The target was an anti-sigma factor antagonist from Eubacteriales: MRYCHVRNRCLVIRLPGEIDHCQAEAIREECEIMFMKAIIQDVIFDFTAVNFMDSSGIGLILGRLRQVSPIGGNVYLFGGSPSMRKMWEMSGILGKVTVLDTVEEMKEVYE

The starting antibody Fv, numbered sequentially along each chain: VH: QVQLQQSGAELVRPGTSVKVSCKASGYTITLQLSEWIKQRPGQGLEWIGVINIGTGVANYNEKFRVKATLTADKSSSTAYMQLSSLTSDDSAVYFCARFQQYYWGQGTLVTVSA VL: DIVMTQAAPSVPVTPGESVSISCRSSKSLLRFNGNYKLFWFLQRPGQSPQVLIYRASNLASGVPDRFSGSGSGTAFTLRISRVEAEDVGVYYCMQNGQETSTFGSGTRLEIK

This is the structural model for those sequences.
């Protein structure tokens, strides 16, 4: 998989530099494949490489929330520029997800 | 009030297979992780595996990877466990559970007797 | 797989006294923000197990507050204050933080 891998029931999604409608659809398709291949309870979105994201990127996050919240799972956002964090805030998703600031915090989710 | 109702006790011969069911009732959710647990008489709890009822995806304790097959019927919220090539070591009570919702089924006694 | 160890196979107790049951994991169960994927179950004689504690320290709905869970990293404790006759049974810890789940061997609570 180009974007997605699973470790210890955690789906880690390494986001590309730009997330528009086309990229979001490609990532969503990989997520659906991974959910059909593995038991996934938690999801991490790795924003380390992200320079730009439109509203379709928020849709990716909300879609994963719908998949894991019913089974007691969580969605995490790792990294992210100040502008990405502002976008998360303005979209209203921060009440529904957990922000991870360090590699150590990310490792505590999946290890 | 949610209940996990398991199928009844089974008395079976060695070398055969058995299928245990676990149905959630009084509950309308769809995507659940159904856990399966073995308990031999007077012994502790042993995790067999888990299935996502919504997707049908399963993961197993390696000890049971060949012995047990987990399946699900999403429309009825029912999980199934099939045990194959039965031996006396498979005689036990088998539980289903939903750990995230804190429910356990009543258990299904499987007795393997020549 | 993570091995869960309950060193004491049984613990005797006098009704009204307090007791602690220990559980250790072969690897740290720490998840983000102290969120441990650790459960405590009680199995009374002839019954299915019931959840007592989730995430190491949170009481399941309907469980009396005389039960409490604590611990960190690899060492966890279930405490029962003012033990009652209905608390008799076998107590299991379980980790659910890996691809597989594993139970401890169980600790039987016996009334003296």
């Amino acid at each position: 998989m180009r974007y997605c891998h699973v470790r210890n029931r955690c789906l880690v999604i390494r986001l590309p530099g730009e997330i528009d409608h086309c990229q979001a659809e490609a990532i969503r398709e990989e997520c659906e494949i991974m959910f059909m291949k593995a038991i996934i309870q938690d999801v991490i979105f790795d924003f380390t490489a992200v320079n730009f994201m439109d509203s379709s990127g928020i849709g990716l996050i909300l879609g994963r929330l719908r998949q894991v919240s019913p089974i007691g799972g969580n969605v995490y956002l790792f990294g992210g520029s100040p502008s990405m964090r502002k976008m998360w805030e303005m979209s209203g998703i921060l009440g529904k997800v957990t922000v991870l600031d360090t590699v150590e915090e990310m490792k505590e989710v999946y290890e | 009030q949610v209940q996990l109702q398991q199928s009844g006790a089974e008395l079976v011969r060695p070398g055969t297979s058995v299928k245990v069911s676990c149905k959630a009732s009084g509950y309308t959710i769809t995507l659940q992780l159904s856990e399966w647990i073995k308990q031999r008489p007077g012994q502790g709890l042993e995790w067999i595996g888990v299935i996502n009822i919504g997707t049908g995806v399963a993961n197993y304790n390696e000890k049971f990877r060949v012995k047990a097959t987990l399946t699900a019927d999403k429309s009825s919220s029912t999980a199934y466990m099939q045990l194959s090539s039965l031996t006396s070591d498979d005689s036990a009570v088998y539980f289903c559970a939903r750990f995230q919702q804190y429910y356990w089924g009543q258990g299904t006694l499987v007795t393997v007797s020549a | 797989d993570i091995v869960m160890t309950q060193a004491a196979p049984s613990v005797p107790v006098t009704p009204g006294e307090s007791v602690s049951i220990s559980c250790r994991s072969s690897k740290s169960l720490l998840r983000f923000n102290g969120n441990y994927k650790l459960f405590w179950f009680l199995q009374r004689p002839g019954q299915s197990p019931q959840v007592l504690i989730y995430r190491a320290s949170n009481l399941a709905s309907g469980v009396p507050d005389r039960f409490s869970g604590s611990g960190s990293g690899t060492a966890f404790t279930l405490r029962i204050s003012r033990v009652e006759a209905e608390d008799v049974g076998v107590y299991y810890c379980m980790q659910n933080g890996q691809e597989t789940s594993t139970f401890g061997s169980g600790t039987r609570l016996e009334i003296k």

Every structure and binding outcome described here came from prediction, and none was measured.

Judged against the starting design, the initial reference, VH V50L with VL N96L conferred greatly diminished predicted binding. VH Val50 had rested against target Ile39, while VL Asn96 had grazed target Arg9 and Gln41. The mutant could not be placed reliably on the target. Crowding near Ile39 or loss of a polar group near Arg9 may have been responsible.

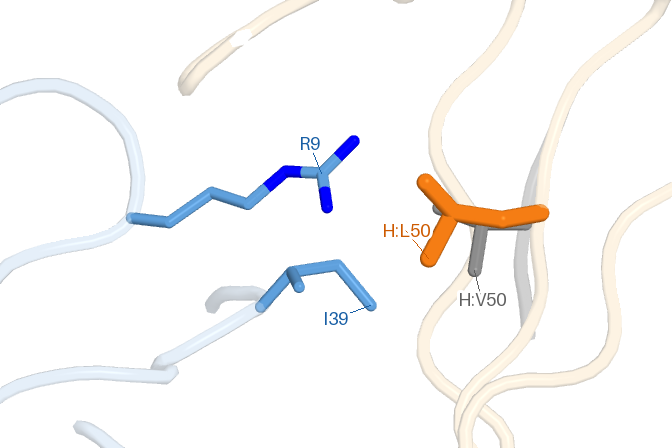
VH V50L near target Arg9 and Ile39, with the old side chain gray, the new one orange and target residues blue. In every panel, a dashed line is a polar contact in that particular model; the discussion ignores those that don't recur across predictions.

The model output for VH L31F with VL N96R was severely impaired binding. VH Leu31 had lightly touched target Gln67, Pro70 and Ile71, and no dependable complex emerged after the change. Arginine at VL 96 would have brought a positive charge near target Arg9, so repulsion was one possible cause.

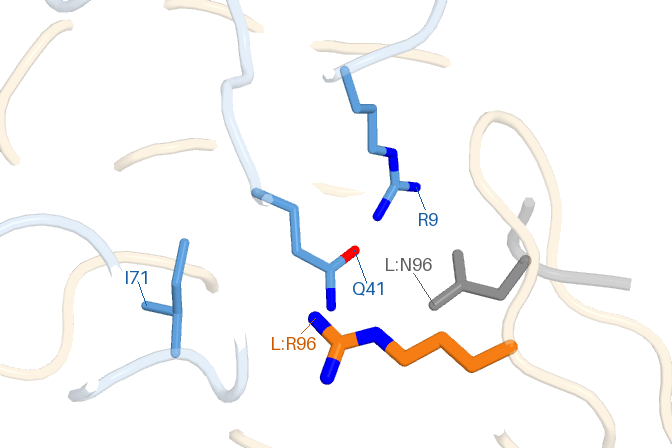
VL N96R with target Arg9, Gln41 and Ile71.

Once VH L31H, VL F32T and VL N96R were in the sequence, predicted affinity was much lower. VL Phe32 had lain against target Thr98, Leu100 and Glu105, a surface that the smaller threonine probably could not cover. The binding mode became uncertain, but VL N96R was again present, so the missing ring could not be singled out.

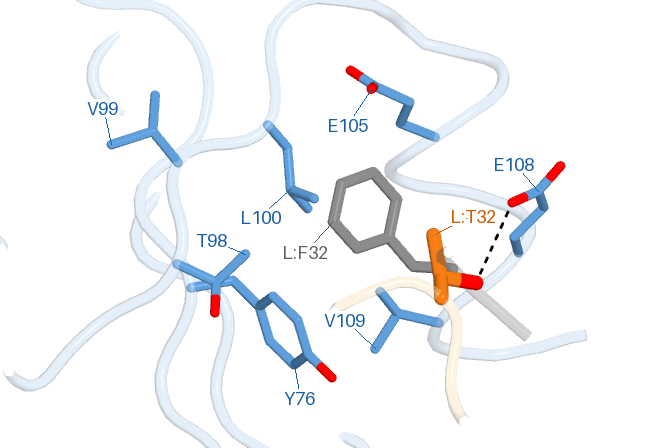
VL F32T with target Tyr76, Thr98, Leu100 and Glu105.

Relative to the reference, VH L33W with VL Q98N made the modelled interaction far weaker. VH Leu33 had contacted target Ile39 and Ile71, and the backbone of VL Gln98 had hydrogen-bonded to target Arg9. Tryptophan may have been too bulky beside the two isoleucines, although there was no trustworthy structure to confirm this.

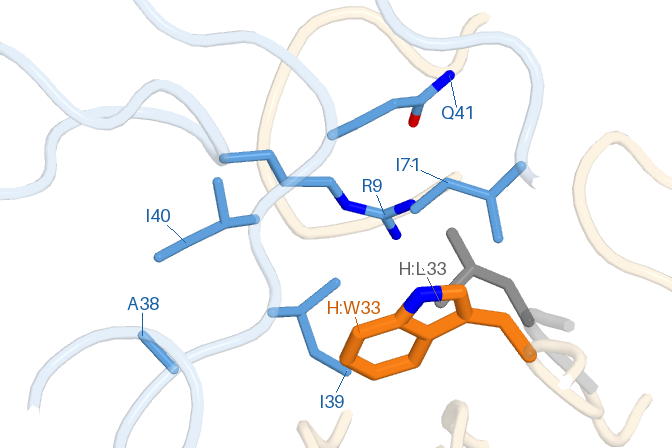
VH L33W, overlaid on the reference pose, with target Ile39, Ile40 and Ile71.

Against the reference, VH V50L, VH N59S and VL K37I conferred sharply diminished predicted binding. Both VH positions had bordered target Ile39, and VL Lys37 had formed a salt bridge with target Asp42. Isoleucine could not supply that charge, which may partly explain why the mutant found no clear docking position.

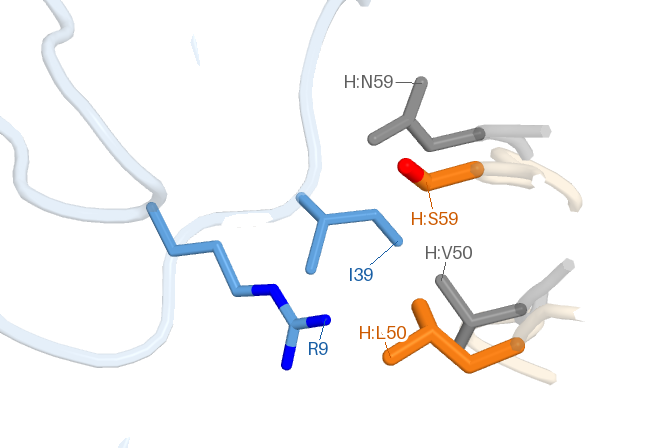
VH V50L and N59S with target Arg9 and Ile39.

For VH I29V, VH L33Y and VL N33K, the model indicated improved binding. VH Tyr33 kept the contacts with target Ile39 and Ile71, added Ile40 and hydrogen-bonded to its backbone. A ring tipped with a hydroxyl seemed well suited to this hydrophobic patch with an accessible main chain. VH Val29 met target Pro70 and VL Lys33 met target Thr98, where neither predecessor had made steady contact. Nearby, VH Leu31 settled against target Phe35 and Ile71. The gain could not be assigned to one substitution, and all three entered the new reference.

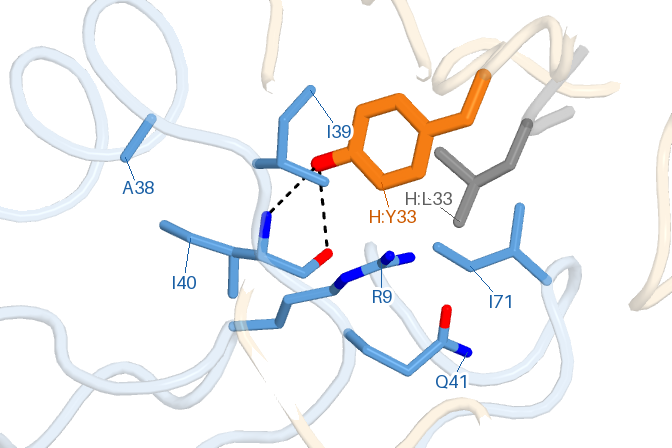
VH L33Y with target Ile39, Ile40 and Ile71.

With VL N35Q, R55S and T100G in place, expected affinity was far lower. VL Asn35 and Arg55 had both hydrogen-bonded to target Asn74, while VL Thr100 had skimmed target Arg9. Lengthening one partner of Asn74 and shortening the other may have broken both bonds, though the mutant's orientation was unresolved.

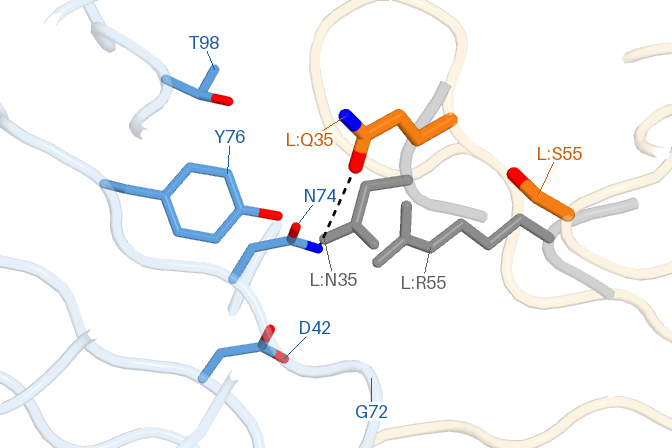
VL N35Q and R55S with target Gly72, Asn74 and Tyr76.

Compared with the reference, VH L31D with VH V57S made the predicted interaction much weaker. VH Leu31 had leaned on target Phe35 and Ile71, and VH Val57 on target Lys37 and Ala38. No convincing complex remained. Both substitutions replaced nonpolar surface with polar groups, and a carboxylate beside hydrophobic residues was probably costly.

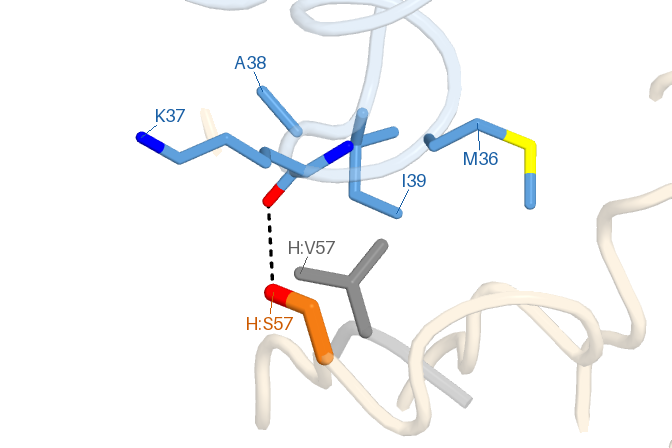
VH V57S with target Met36, Lys37, Ala38 and Ile39.

Judged against the reference, VH V29T, VH N59F and VL N35G conferred greatly reduced computed binding. VH Thr29 still reached target Pro70 and VH Phe59 still met target Ile39, but VL Gly35 gave up the hydrogen bond to target Asn74. VL Glu99 and Ser101 also lost their bonds to target Asn8 and Arg9. These losses apparently outweighed new contacts, including a salt bridge from VL Arg31 to target Asp42.

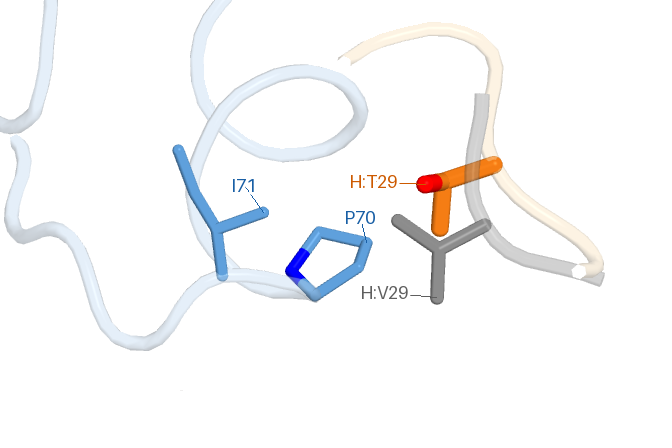
VH V29T with target Pro70 and Ile71.

The model output for VH N52E with VL Q98G was improved binding. VH Glu52, like the asparagine before it, only brushed the target. VL Gly98 lost a hydrogen bond to the backbone of target Glu111 but kept its own backbone bond to target Arg9, which required no side chain. The contacts did not explain the gain. Both substitutions were carried forward into the reference.

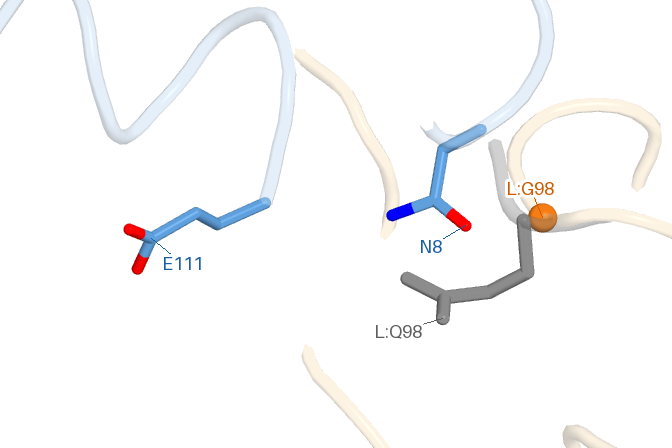
VL Q98G with target Asn8 and Glu111.

Once VH Q100S, VL F32W and VL K37M were introduced, predicted affinity fell steeply. VH Gln100 had contacted target Ile71, VL Phe32 had covered the patch around target Leu100, and VL Lys37 had paired with target Asp42. The mutant lacked a well-defined binding mode. Methionine offered much of lysine's length without its charge, again suggesting a role for the salt bridge, although the other substitutions could also have contributed.

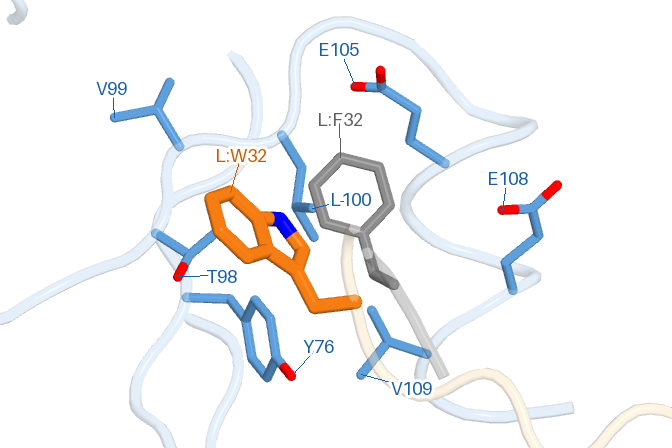
VL F32W, overlaid on the reference pose, with target Thr98, Leu100 and Glu105.

Relative to the reference, VH V57P with VL K37R made the modelled interaction far weaker. VH Val57 had lain along target Met36, Lys37 and Ala38, and VL Lys37 had bridged to target Asp42. With no reliable placement, the cause stayed open: proline may have distorted CDR-H2, or arginine may have fitted poorly despite keeping the positive charge.

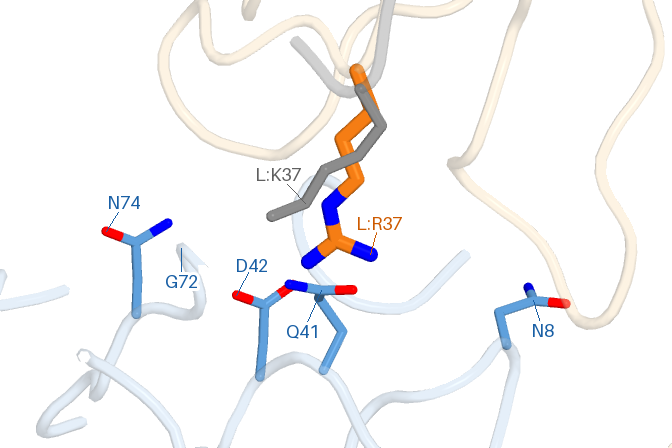
VL K37R, overlaid on the reference pose, with target Gln41, Asp42 and Asn74.

Set against the reference, VL K27N, N35R and N96W conferred severely diminished predicted binding. VL Lys27 and Asn35 had made only glancing contacts, whereas VL Asn96 had hydrogen-bonded to target Arg9. Tryptophan added bulk and lacked asparagine's acceptor oxygen, a plausible reason why the mutant did not dock convincingly.

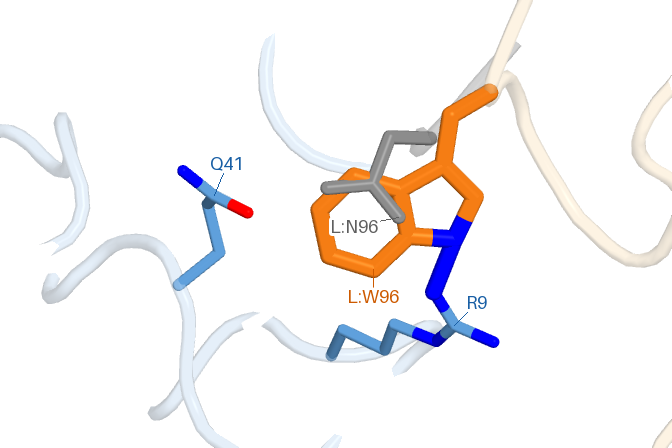
VL N96W with target Arg9 and Gln41.

For VH L31F, VL F32L and VL G97N, the model returned heavily impaired binding. VH Leu31 had nestled against target Phe35, Gln67 and Ile71, VL Phe32 against target Thr98, Leu100 and Glu105, and VL Gly97 had just reached target Asn8. The new arrangement was too uncertain to interpret. The first two swaps stayed hydrophobic, so shape may have mattered at those sites.

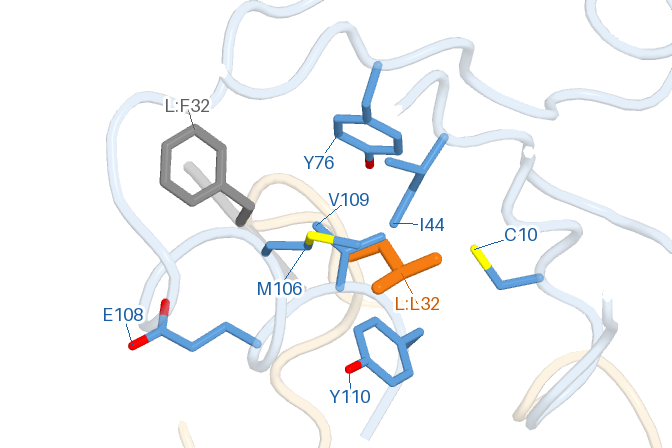
VL F32L, overlaid on the reference pose, with target Ile44, Tyr76, Met106 and Val109.

With VH T55S and VL G97Y in the sequence, expected affinity was higher. Little changed locally: VH Ser55 retained the contact with target Met36, and VL Tyr97 only grazed target Asn8 and Glu108. In CDR-L1, however, VL Lys27 gained a salt bridge to target Glu108, while VL Arg31 bonded to the backbone of target Asn8 and met Cys10. The benefit may therefore have been indirect. This mutant became the reference.

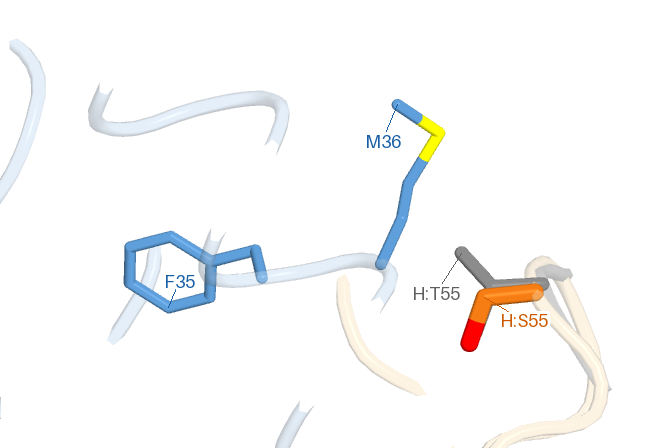
VH T55S with target Phe35 and Met36.

Compared with that reference, VL R31K, R55S and G98S made the predicted interaction much weaker. VL Arg31 had engaged target Asn8, Cys10 and Asp42, whereas lysine turned to target Val109, suggesting that charge alone could not replace the branched guanidinium group. VL Ser55 lost a faint contact with target Gly72 and Asn74, while VL Ser98 kept its backbone bond to target Arg9. Elsewhere, VL Lys33 lost its salt bridge to target Glu105, and VL Thr100 its bond to target Arg9.

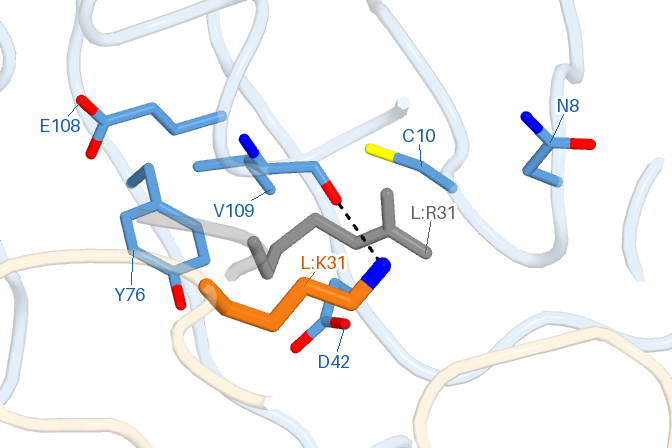
VL R31K with target Asn8, Cys10, Asp42 and Val109.

Judged against the reference, VH Y33A with VL N96V conferred greatly diminished computed binding. Alanine could reproduce neither the packing of VH Tyr33 against three target isoleucines nor its bond to the Ile40 backbone, and valine lacked the amide that had suited target Arg9. Either loss might explain why no credible complex was found.

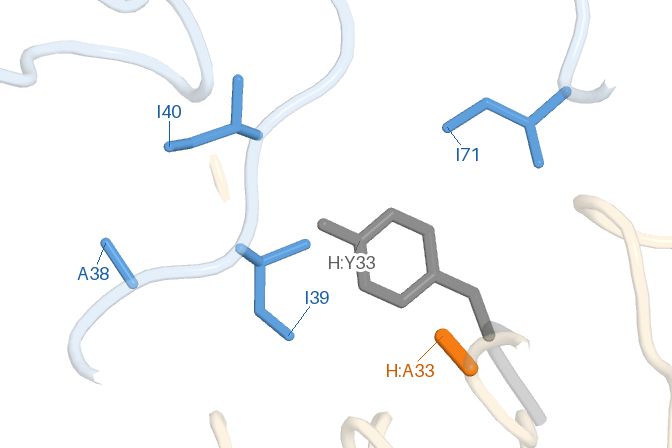
VH Y33A, overlaid on the reference pose, with target Ile39, Ile40 and Ile71.

The model output for VH V29Y with VH V57L was impaired binding. VH Tyr29 kept the contact with target Pro70 without adding another, and VH Leu57 traded target Met36 for Ile39. VH Ser55 and Asn59 lost their contacts with target Met36 and Ile39, respectively. The longer leucine may have displaced CDR-H2, at a cost that new VL contacts with target Asn74 and Tyr76 did not offset.

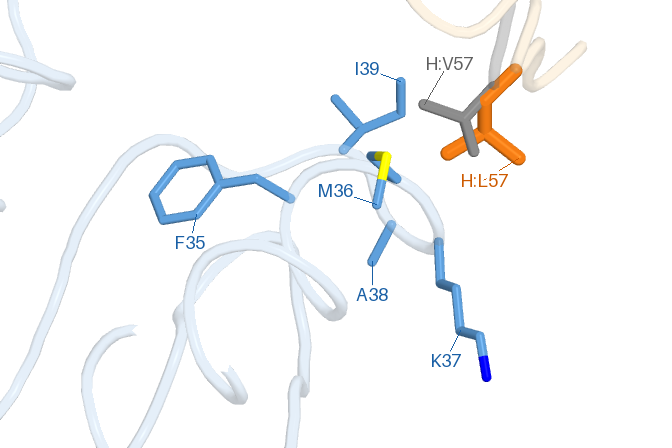
VH V57L with target Met36, Lys37, Ala38 and Ile39.

The best design carried VH I29V, L33Y, N52E and T55S with VL N33K, G97Y and Q98G. It had a confidently modelled interface and was predicted to bind far better than the start.

Its sequence: VH: QVQLQQSGAELVRPGTSVKVSCKASGYTVTLQYSEWIKQRPGQGLEWIGVIEIGSGVANYNEKFRVKATLTADKSSSTAYMQLSSLTSDDSAVYFCARFQQYYWGQGTLVTVSA VL: DIVMTQAAPSVPVTPGESVSISCRSSKSLLRFKGNYKLFWFLQRPGQSPQVLIYRASNLASGVPDRFSGSGSGTAFTLRISRVEAEDVGVYYCMQNYGETSTFGSGTRLEIK

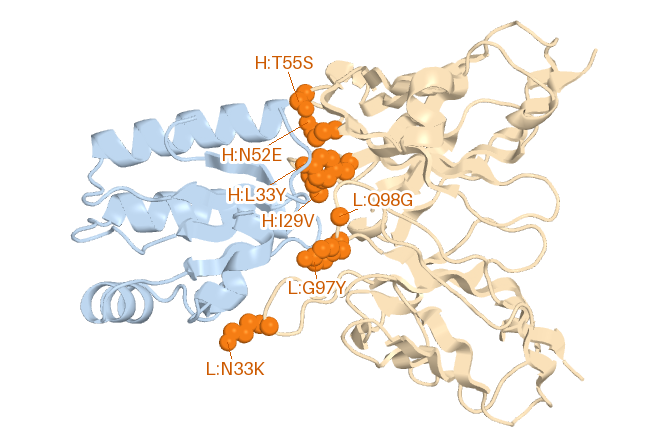
The whole final complex, with the target pale blue, the binder pale orange and side chains that differ from the start as orange spheres.

In VH, the predictions favored close, mostly hydrophobic coverage of the target from Phe35 to Ile40 and at Pro70 and Ile71. Tyrosine at VH 33 supplied both packing and a hydrogen bond to the target backbone, flanked by modest aliphatic side chains at VH 29, 31, 50 and 57.

In VL, they favored phenylalanine at 32, against target Ile44, Tyr76, Leu100, Met106 and Val109, surrounded by positive charges: VL Arg31 and Lys37 for target Asp42, VL Lys33 for target Glu105 and VL Lys27 for target Glu108. Short amides suited VL 35, near target Asn74 and Tyr76, and VL 96, which joined VL 98 to 101 in hydrogen bonding to target Asn8 and Arg9.

Because substitutions always came in groups, these preferences remained inferences. On that evidence, the predictions favored avoiding extra bulk at VH 31, 50 and 57, tryptophan or alanine at VH 33, and replacement of VL Arg31, Phe32, Asn35, Lys37 or Asn96, even by chemically similar residues.